Client: What can be learned from this nanobody and its target?

The target, a thioredoxin family protein from Bacillaceae: MEIINDEKELSSMIKCDSRFIYFFTPMCGTCKLAHHFLTIVERLEMIPTIYTVDLNYVKSFADKWQIKSVPCLVYVHNGEVINKLYRFESVTNVYQFIENER

The starting nanobody: QVQLVESGGGLVQPGGSLRLSCVASGFTISGYLMNWFRQAPGKEREFVAGVFSVRGRAYYADSVKGRFTVSRDDAKNTVYLQMNSLKPEDTGVYYCKRIDLDRLEYLWGQGTQVTVSS

A model of the two together, with the target as the first chain:
Amino acid sequence: MEIINDEKELSSMIKCDSRFIYFFTPMCGTCKLAHHFLTIVERLEMIPTIYTVDLNYVKSFADKWQIKSVPCLVYVHNGEVINKLYRFESVTNVYQFIENER
Amino acid sequence: QVQLVESGGGLVQPGGSLRLSCVASGFTISGYLMNWFRQAPGKEREFVAGVFSVRGRAYYADSVKGRFTVSRDDAKNTVYLQMNSLKPEDTGVYYCKRIDLDRLEYLWGQGTQVTVSS
Repeated sequence: MEIINDEKELSSMIKCDSRFIYFFTPMCGTCKLAHHFLTIVERLEMIPTIYTVDLNYVKSFADKWQIKSVPCLVYVHNGEVINKLYRFESVTNVYQFIENER
Repeated sequence: QVQLVESGGGLVQPGGSLRLSCVASGFTISGYLMNWFRQAPGKEREFVAGVFSVRGRAYYADSVKGRFTVSRDDAKNTVYLQMNSLKPEDTGVYYCKRIDLDRLEYLWGQGTQVTVSS
């Protein structure tokens, strides 16, 4: 997973193509398990790059994208939020979210 | 005994076609990610194609995209690889792989030889 903690970089990266963006905060207890699920998924064949963002560094996106809680995996296409996953539940569920959106 | 058995390999001319089958026994393939890999002599196994569910999106290595089609028939407990427009560089042993995403457990088949030669 690639780390982005700068609002300008994030804004530039999402303008075109499709992106999966994982939002977390250091104080989020459930984010450790969500991160673990993502590390397993990224080892699979043909998985697109997943970007990791500490929501504290991009607070304008929390409001703009209506990110109500963390952990949150967001699918963005050409700068627009298409879908969000809040309840990761399992590696299989995270994989199916990625498969269904891309 | 839990196993995967590949079949359908053989000798074929460049431009020809083959259909590989991977039959599972001792378990049902529902709920597992099923991948095809291949290995040329002296090289490491490389990913070819994969699919998680009957209606799911299939994924392909760039070298085979547009020429190969992976599919699965969970009722027959079988995964298929339709290989069209075969090239000499497609030569190798083709393996089926079961991936249990939640347990991180992998099962490999025995492999089936594909030889593309004029």

Consultant: The site combines target helix residues Ile40, Arg43, Val91, Thr92, Tyr95, Gln96, Glu99 and Asn100 with loop residues Leu44, Glu45, Met46, Ser90 and Arg102. The nanobody meets it with all three CDR loops and with framework residues Phe37 and Phe47. Numbering is sequential along each chain, with no antibody scheme. Every structure here is predicted, and every verdict on binding is computed from those structures rather than measured. Each variant is compared with the parent sequence, the best design up to that point.

Client: The binder's Tyr59, in CDR2, rests against target Met46, Glu99 and Arg102 and hydrogen bonds to that arginine. What does Tyr59→Gln do?

Consultant: It is predicted to improve binding, and this variant becomes the parent sequence. Gln59 keeps both the hydrogen bond and the packing with target Arg102 but gives up the other contacts. A flexible amide may suit this polar edge, though the contacts alone don't explain the gain.

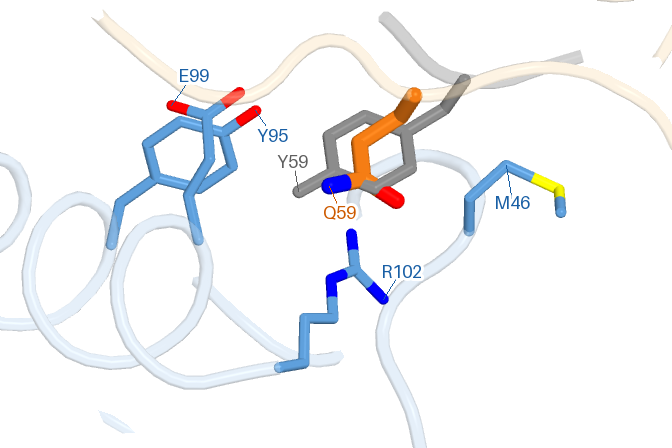
Binder Tyr59→Gln, with the old side chain gray, the new one orange, and target Met46, Tyr95, Glu99 and Arg102 blue. Only one of the repeated predictions is pictured each time, with dashes for its possible hydrogen bonds; the description keeps to bonds found in a majority of the models.

Client: In CDR3, binder Leu104 touches target Ile40. What about Leu104→Val?

Consultant: The variant ranks better, so Val104 is carried forward. It still touches Ile40. Perhaps the shorter, less flexible side chain makes the same hydrophobic contact at less cost.

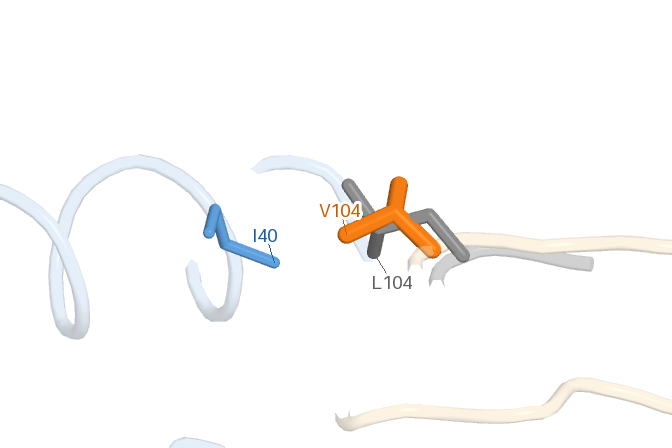
Binder Leu104→Val beside target Ile40.

Client: Binder Leu101, also in CDR3, lies against target Leu44, Thr92 and Tyr95. How does Leu101→Thr fare?

Consultant: It ranks far worse, and the prediction no longer settles on a reliable complex. Threonine is shorter and partly polar, so it probably covers this largely hydrophobic patch poorly. Leu101 stays.

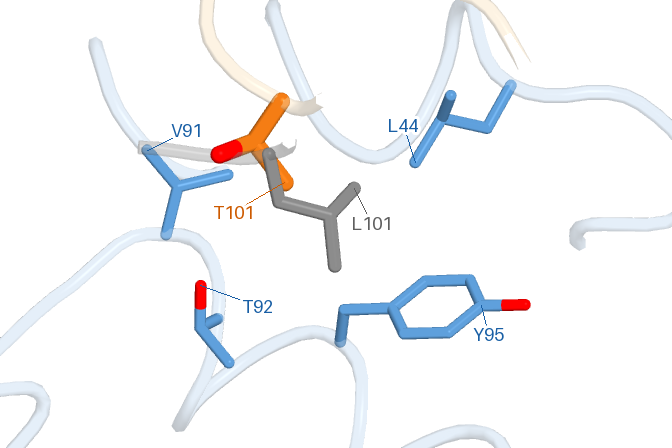
Binder Leu101→Thr with target Leu44, Val91, Thr92 and Tyr95.

Client: And Leu101→Asn, against those same three target residues?

Consultant: The modelled interface deteriorates sharply, leaving no dependable placement. Asparagine resembles leucine in shape, which suggests that shape is not enough: burying an amide against nonpolar surface is costly.

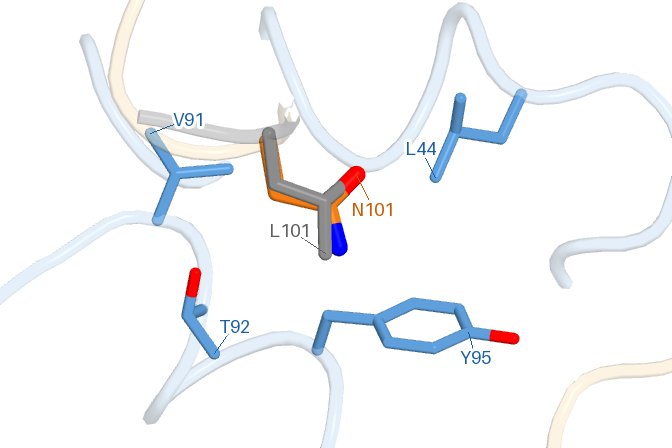
Binder Leu101→Asn with target Leu44, Val91, Thr92 and Tyr95.

Client: Binder Asp102, in CDR3, hydrogen bonds to the backbone of target Val91 and Thr92, and to the Thr92 side chain. What happens with Asp102→Gln?

Consultant: That mutation is predicted to impair binding severely, and the nanobody's position becomes uncertain. Val91 and Thr92 appear to begin a helix, where exposed backbone NH groups favor a negatively charged partner. A neutral amide is probably a poor substitute.

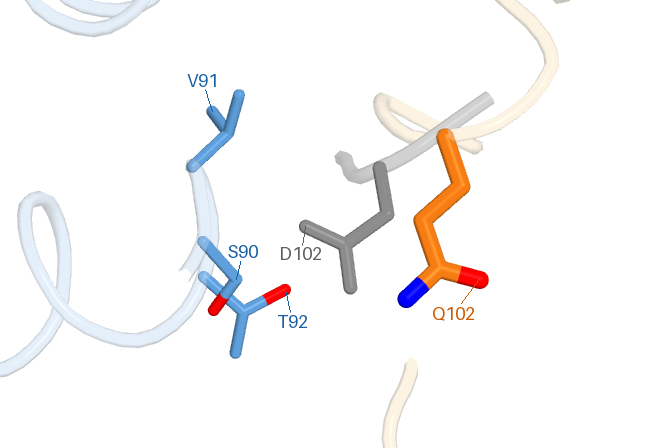
Binder Asp102→Gln, laid onto the earlier design's pose, with target Ser90, Val91 and Thr92.

Client: In this parent sequence, binder Leu33 of CDR1 contacts target Tyr95. What comes of Leu33→Phe?

Consultant: The variant ranks far worse, with no trustworthy arrangement of the two proteins. One might expect two aromatic rings to pair well, but the space beside Tyr95 may not accommodate a bulky, rigid ring.

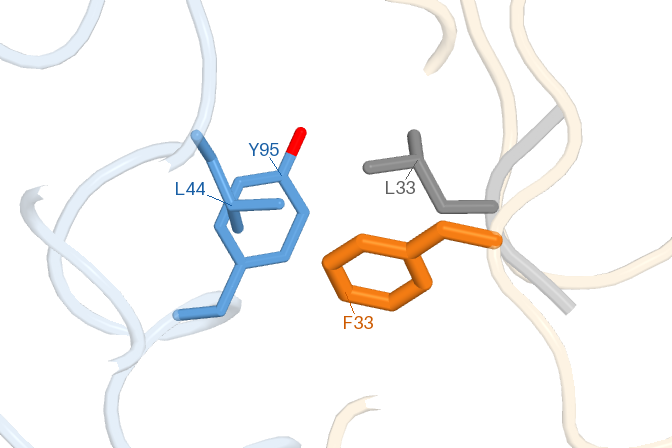
Binder Leu33→Phe with target Leu44 and Tyr95.

Client: Back at binder Asp102, with its hydrogen bonds to target Val91 and Thr92, what about Asp102→Leu?

Consultant: The modelled interface deteriorates badly, and no convincing complex emerges. Leucine's side chain cannot accept hydrogen bonds, so it would probably shield the target's polar groups from water without satisfying them.

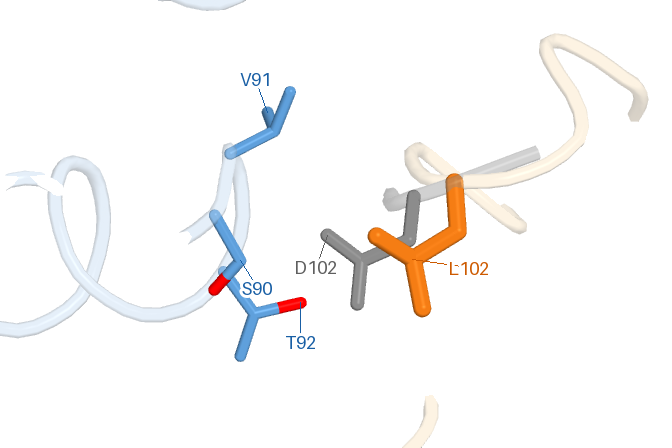
Binder Asp102→Leu, laid onto the earlier design's pose, with target Ser90, Val91 and Thr92.

Client: Binder Leu101 still sits on target Leu44, Thr92 and Tyr95. How does Leu101→Met compare?

Consultant: The modelled interface improves, and Met101 joins Gln59 and Val104 in the parent sequence. It keeps all three contacts and also reaches target Val91, although binder Gln59 stops packing against target Arg102. A longer, flexible hydrophobic chain plausibly fills the patch more fully, consistent with the poor showing of the shorter, polar threonine and asparagine.

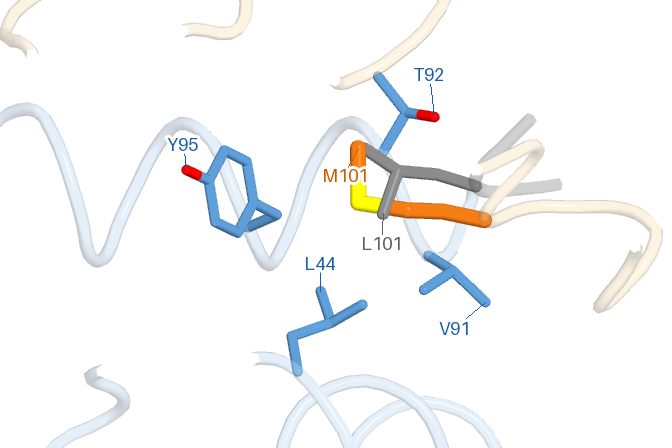
Binder Leu101→Met with target Leu44, Val91, Thr92 and Tyr95.

Client: Binder Leu33 now touches both Leu44 and Tyr95 on the target. What does Leu33→Gln give?

Consultant: It ranks far worse, and the binding mode is unresolved. Glutamine likely puts a polar group where the target offers mostly hydrocarbon.

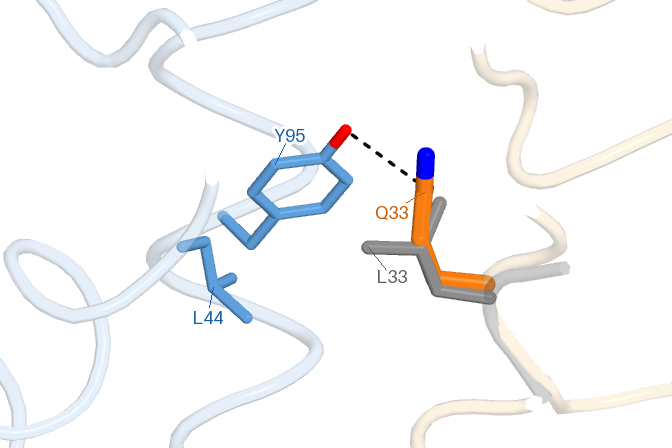
Binder Leu33→Gln with target Leu44 and Tyr95.

Client: Suppose that side chain between target Leu44 and Tyr95 is removed, with Leu33→Gly?

Consultant: A large impairment of binding is predicted, again without a reliable complex. Glycine presumably leaves a gap and may also loosen CDR1. Avoiding bulk and polarity is apparently not sufficient, since the space needs filling.

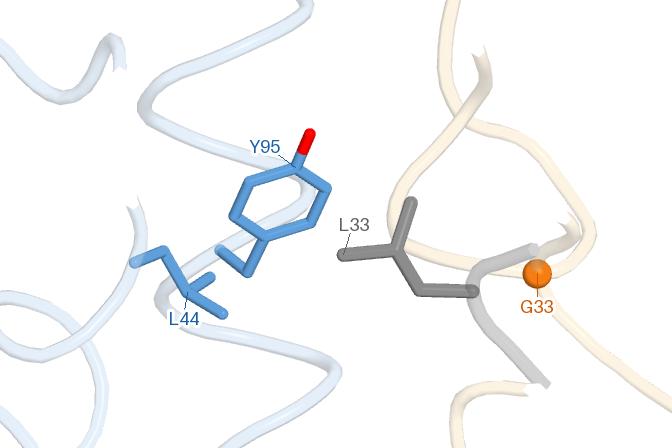
Binder Leu33→Gly with target Leu44 and Tyr95.

Client: What about Asp102→Glu, at the binder position that hydrogen bonds to target Val91 and Thr92?

Consultant: It ranks about the same, so the parent sequence keeps aspartate. Glu102 preserves the hydrogen bonds to both backbone positions and to the Thr92 side chain. It also packs against Val91, while binder Met101 loses that contact. Glutamate and glutamine are nearly the same size, so their different outcomes point to the charged carboxylate as the important feature.

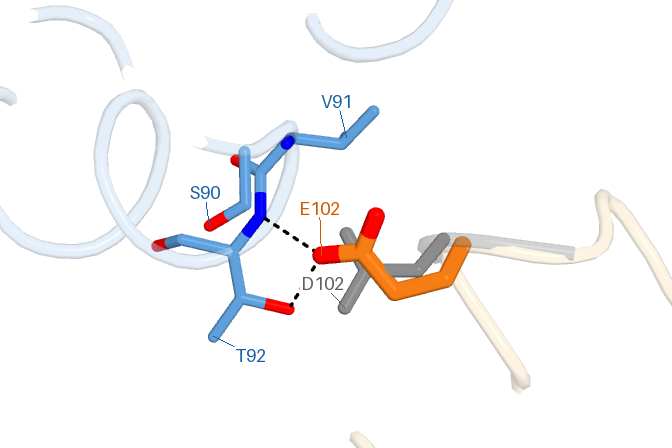
Binder Asp102→Glu with target Ser90, Val91 and Thr92.

Client: In CDR2, binder Arg57 hydrogen bonds to the backbone of target Glu99 and Arg102. How does Arg57→Lys do?

Consultant: The modelled interface is about as good as before, and Arg57 is retained. Lys57 bonds to the backbone of target Arg102 and uses its own backbone to bond to Glu99, while binder Gln59 regains its packing on target Arg102. Either long, positively charged side chain seems able to serve here.

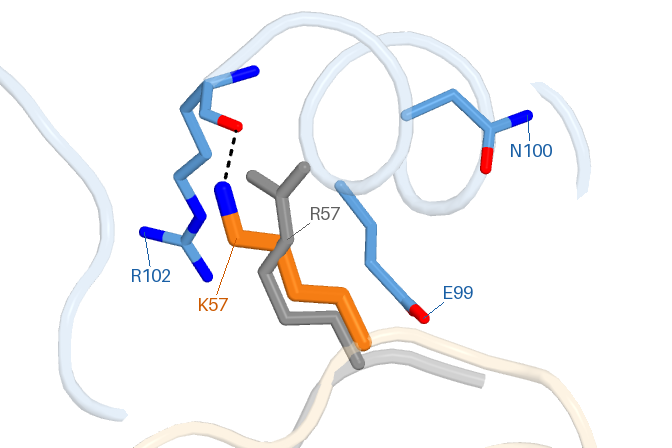
Binder Arg57→Lys with target Glu99, Asn100 and Arg102.

Client: With Met101 in the parent sequence and binder Leu33 touching target Leu44 and Tyr95, what does Leu33→Phe do now?

Consultant: Once more it ranks far worse, and the nanobody cannot be placed with confidence. The same result in both backgrounds suggests that the difficulty lies in the ring's fit at position 33.

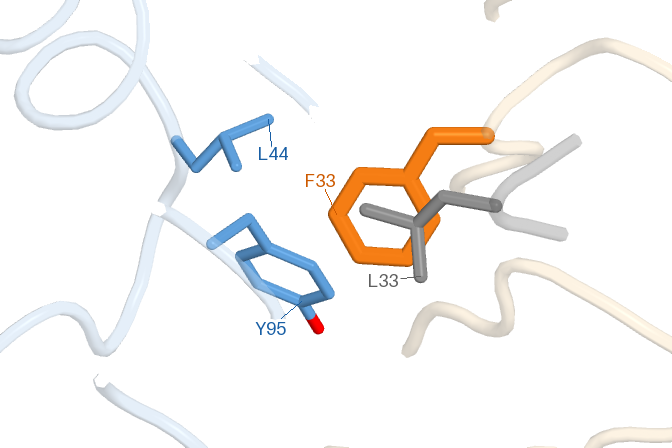
Binder Leu33→Phe with target Leu44 and Tyr95.

Client: And Arg57→Trp, where the binder's arginine bonds to the backbone of target Glu99 and Arg102?

Consultant: This mutation is predicted to impair binding, so it is set aside. Trp57 only grazes Glu99, and both hydrogen bonds disappear. The rigid, neutral ring probably cannot reach backbone carbonyl groups as arginine and lysine can.

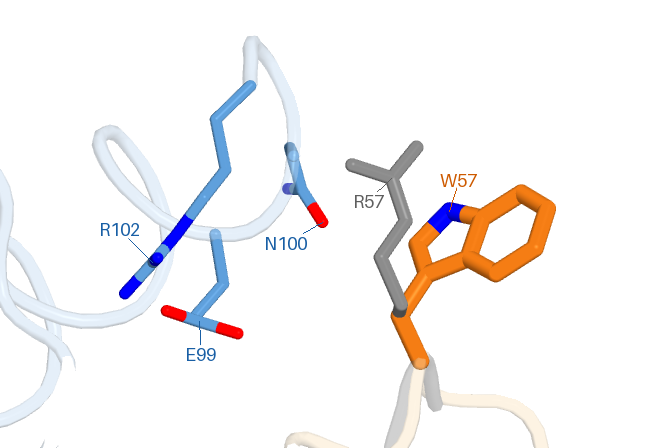
Binder Arg57→Trp with target Glu99, Asn100 and Arg102.

Client: Binder Asp102 bonds to target Val91 and Thr92. What if it keeps its shape but loses its charge, as in Asp102→Asn?

Consultant: The variant ranks worse. Asn102 holds on to the Val91 backbone but loses both bonds to Thr92. Binder Gln59 gains a hydrogen bond and packing with target Arg102, which does not make up the difference. With one accepting oxygen instead of two, asparagine likely does only part of the carboxylate's job.

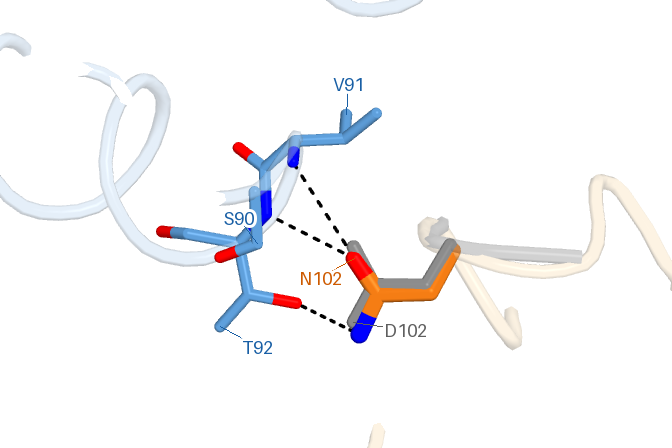
Binder Asp102→Asn with target Ser90, Val91 and Thr92.

Client: How does Asp102→His fare in that same network with target Val91 and Thr92?

Consultant: The modelled interface deteriorates greatly, and no credible docking remains. Histidine can form hydrogen bonds, but it is bulkier and lacks the negative charge that this spot appears to prefer.

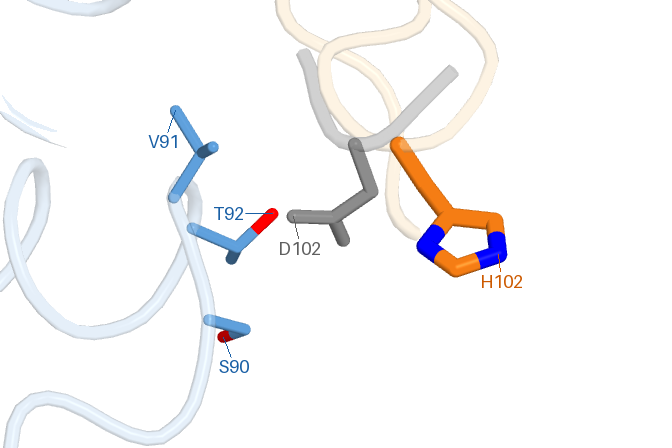
Binder Asp102→His, laid onto the earlier design's pose, with target Ser90, Val91 and Thr92.

Client: Returning to binder Leu33 and its contacts with target Leu44 and Tyr95, what about Leu33→Val?

Consultant: It is predicted to impair binding heavily, leaving the complex poorly defined. Valine is hydrophobic but may be too short to span the two target residues. The same swap that helps at binder position 104 does not transfer here.

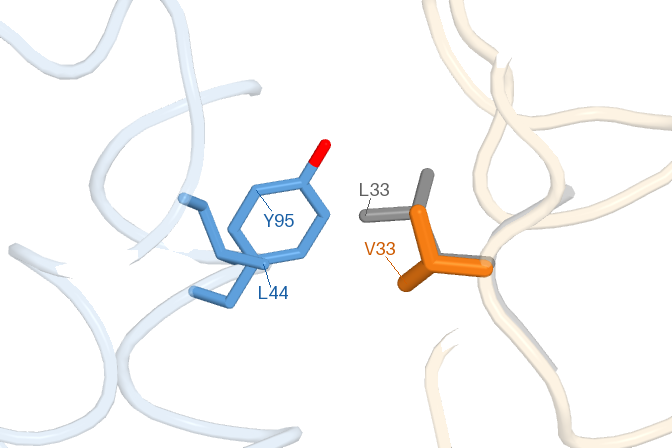
Binder Leu33→Val with target Leu44 and Tyr95.

Client: And Leu33→Met, facing the same target pair?

Consultant: It ranks worse, though by less than the other mutations at this position, and Leu33 stays. Met33 keeps the contact with Tyr95 but loses Leu44. Its hydrophobic chain seems an approximate fit, whereas leucine's branched tip can touch both.

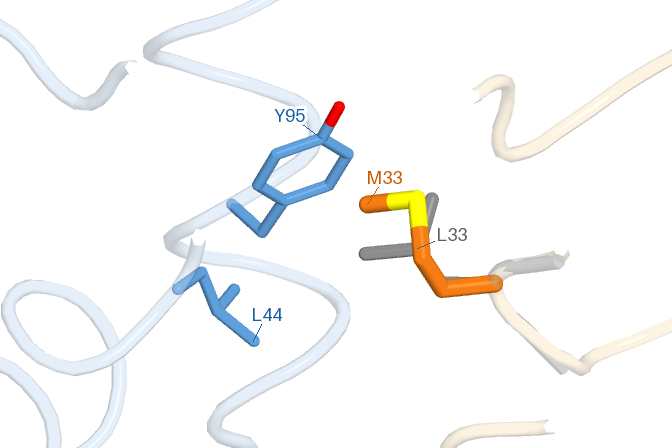
Binder Leu33→Met with target Leu44 and Tyr95.

Client: Which design comes out best overall?

Consultant: The one carrying Tyr59→Gln, Leu104→Val and Leu101→Met. It ranks far better than the start, and its interface is predicted with confidence, although real binding remains unknown.

Its sequence: QVQLVESGGGLVQPGGSLRLSCVASGFTISGYLMNWFRQAPGKEREFVAGVFSVRGRAQYADSVKGRFTVSRDDAKNTVYLQMNSLKPEDTGVYYCKRIDMDRVEYLWGQGTQVTVSS

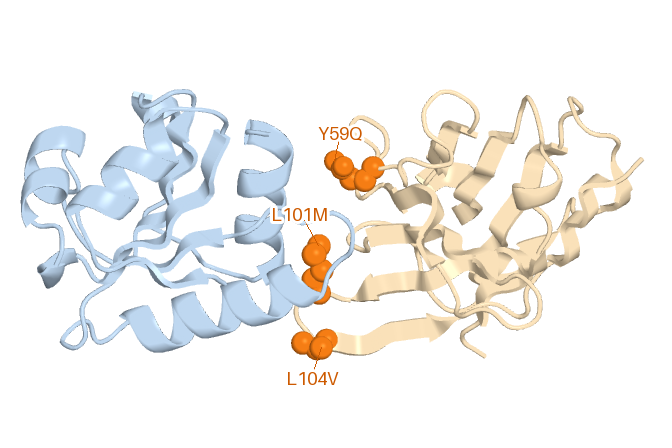
The whole final complex, with the target pale blue, the binder pale orange, and side chains that differ from the start shown as orange spheres.

Client: So what does this target want from a binder?

Consultant: The predictions favor a closely fitted hydrophobic core beside an acidic anchor. Target Leu44 and Tyr95 are best covered by leucine at binder position 33 and methionine at 101, which also reaches Val91 and Thr92. Binder position 102 needs a carboxylate, from aspartate or glutamate, to hydrogen bond with those last two target residues.

Around that core, the predictions favor arginine or lysine at binder position 57 for the backbone near the target's C-terminus, valine at 104 against target Ile40, and glutamine at 59. That glutamine ends up touching only target Met46, so its benefit is hard to assign to one contact. Binder Phe37 and Phe47 cover target Glu45, with Phe47 also on Met46, and binder Phe52 lies against target Thr92, Tyr95 and Gln96, but these three phenylalanines are untested.

In the binder, the predictions argue against short polar residues at 101, uncharged residues at 102, tryptophan at 57, and smaller, polar or aromatic replacements for Leu33, where even methionine falls short.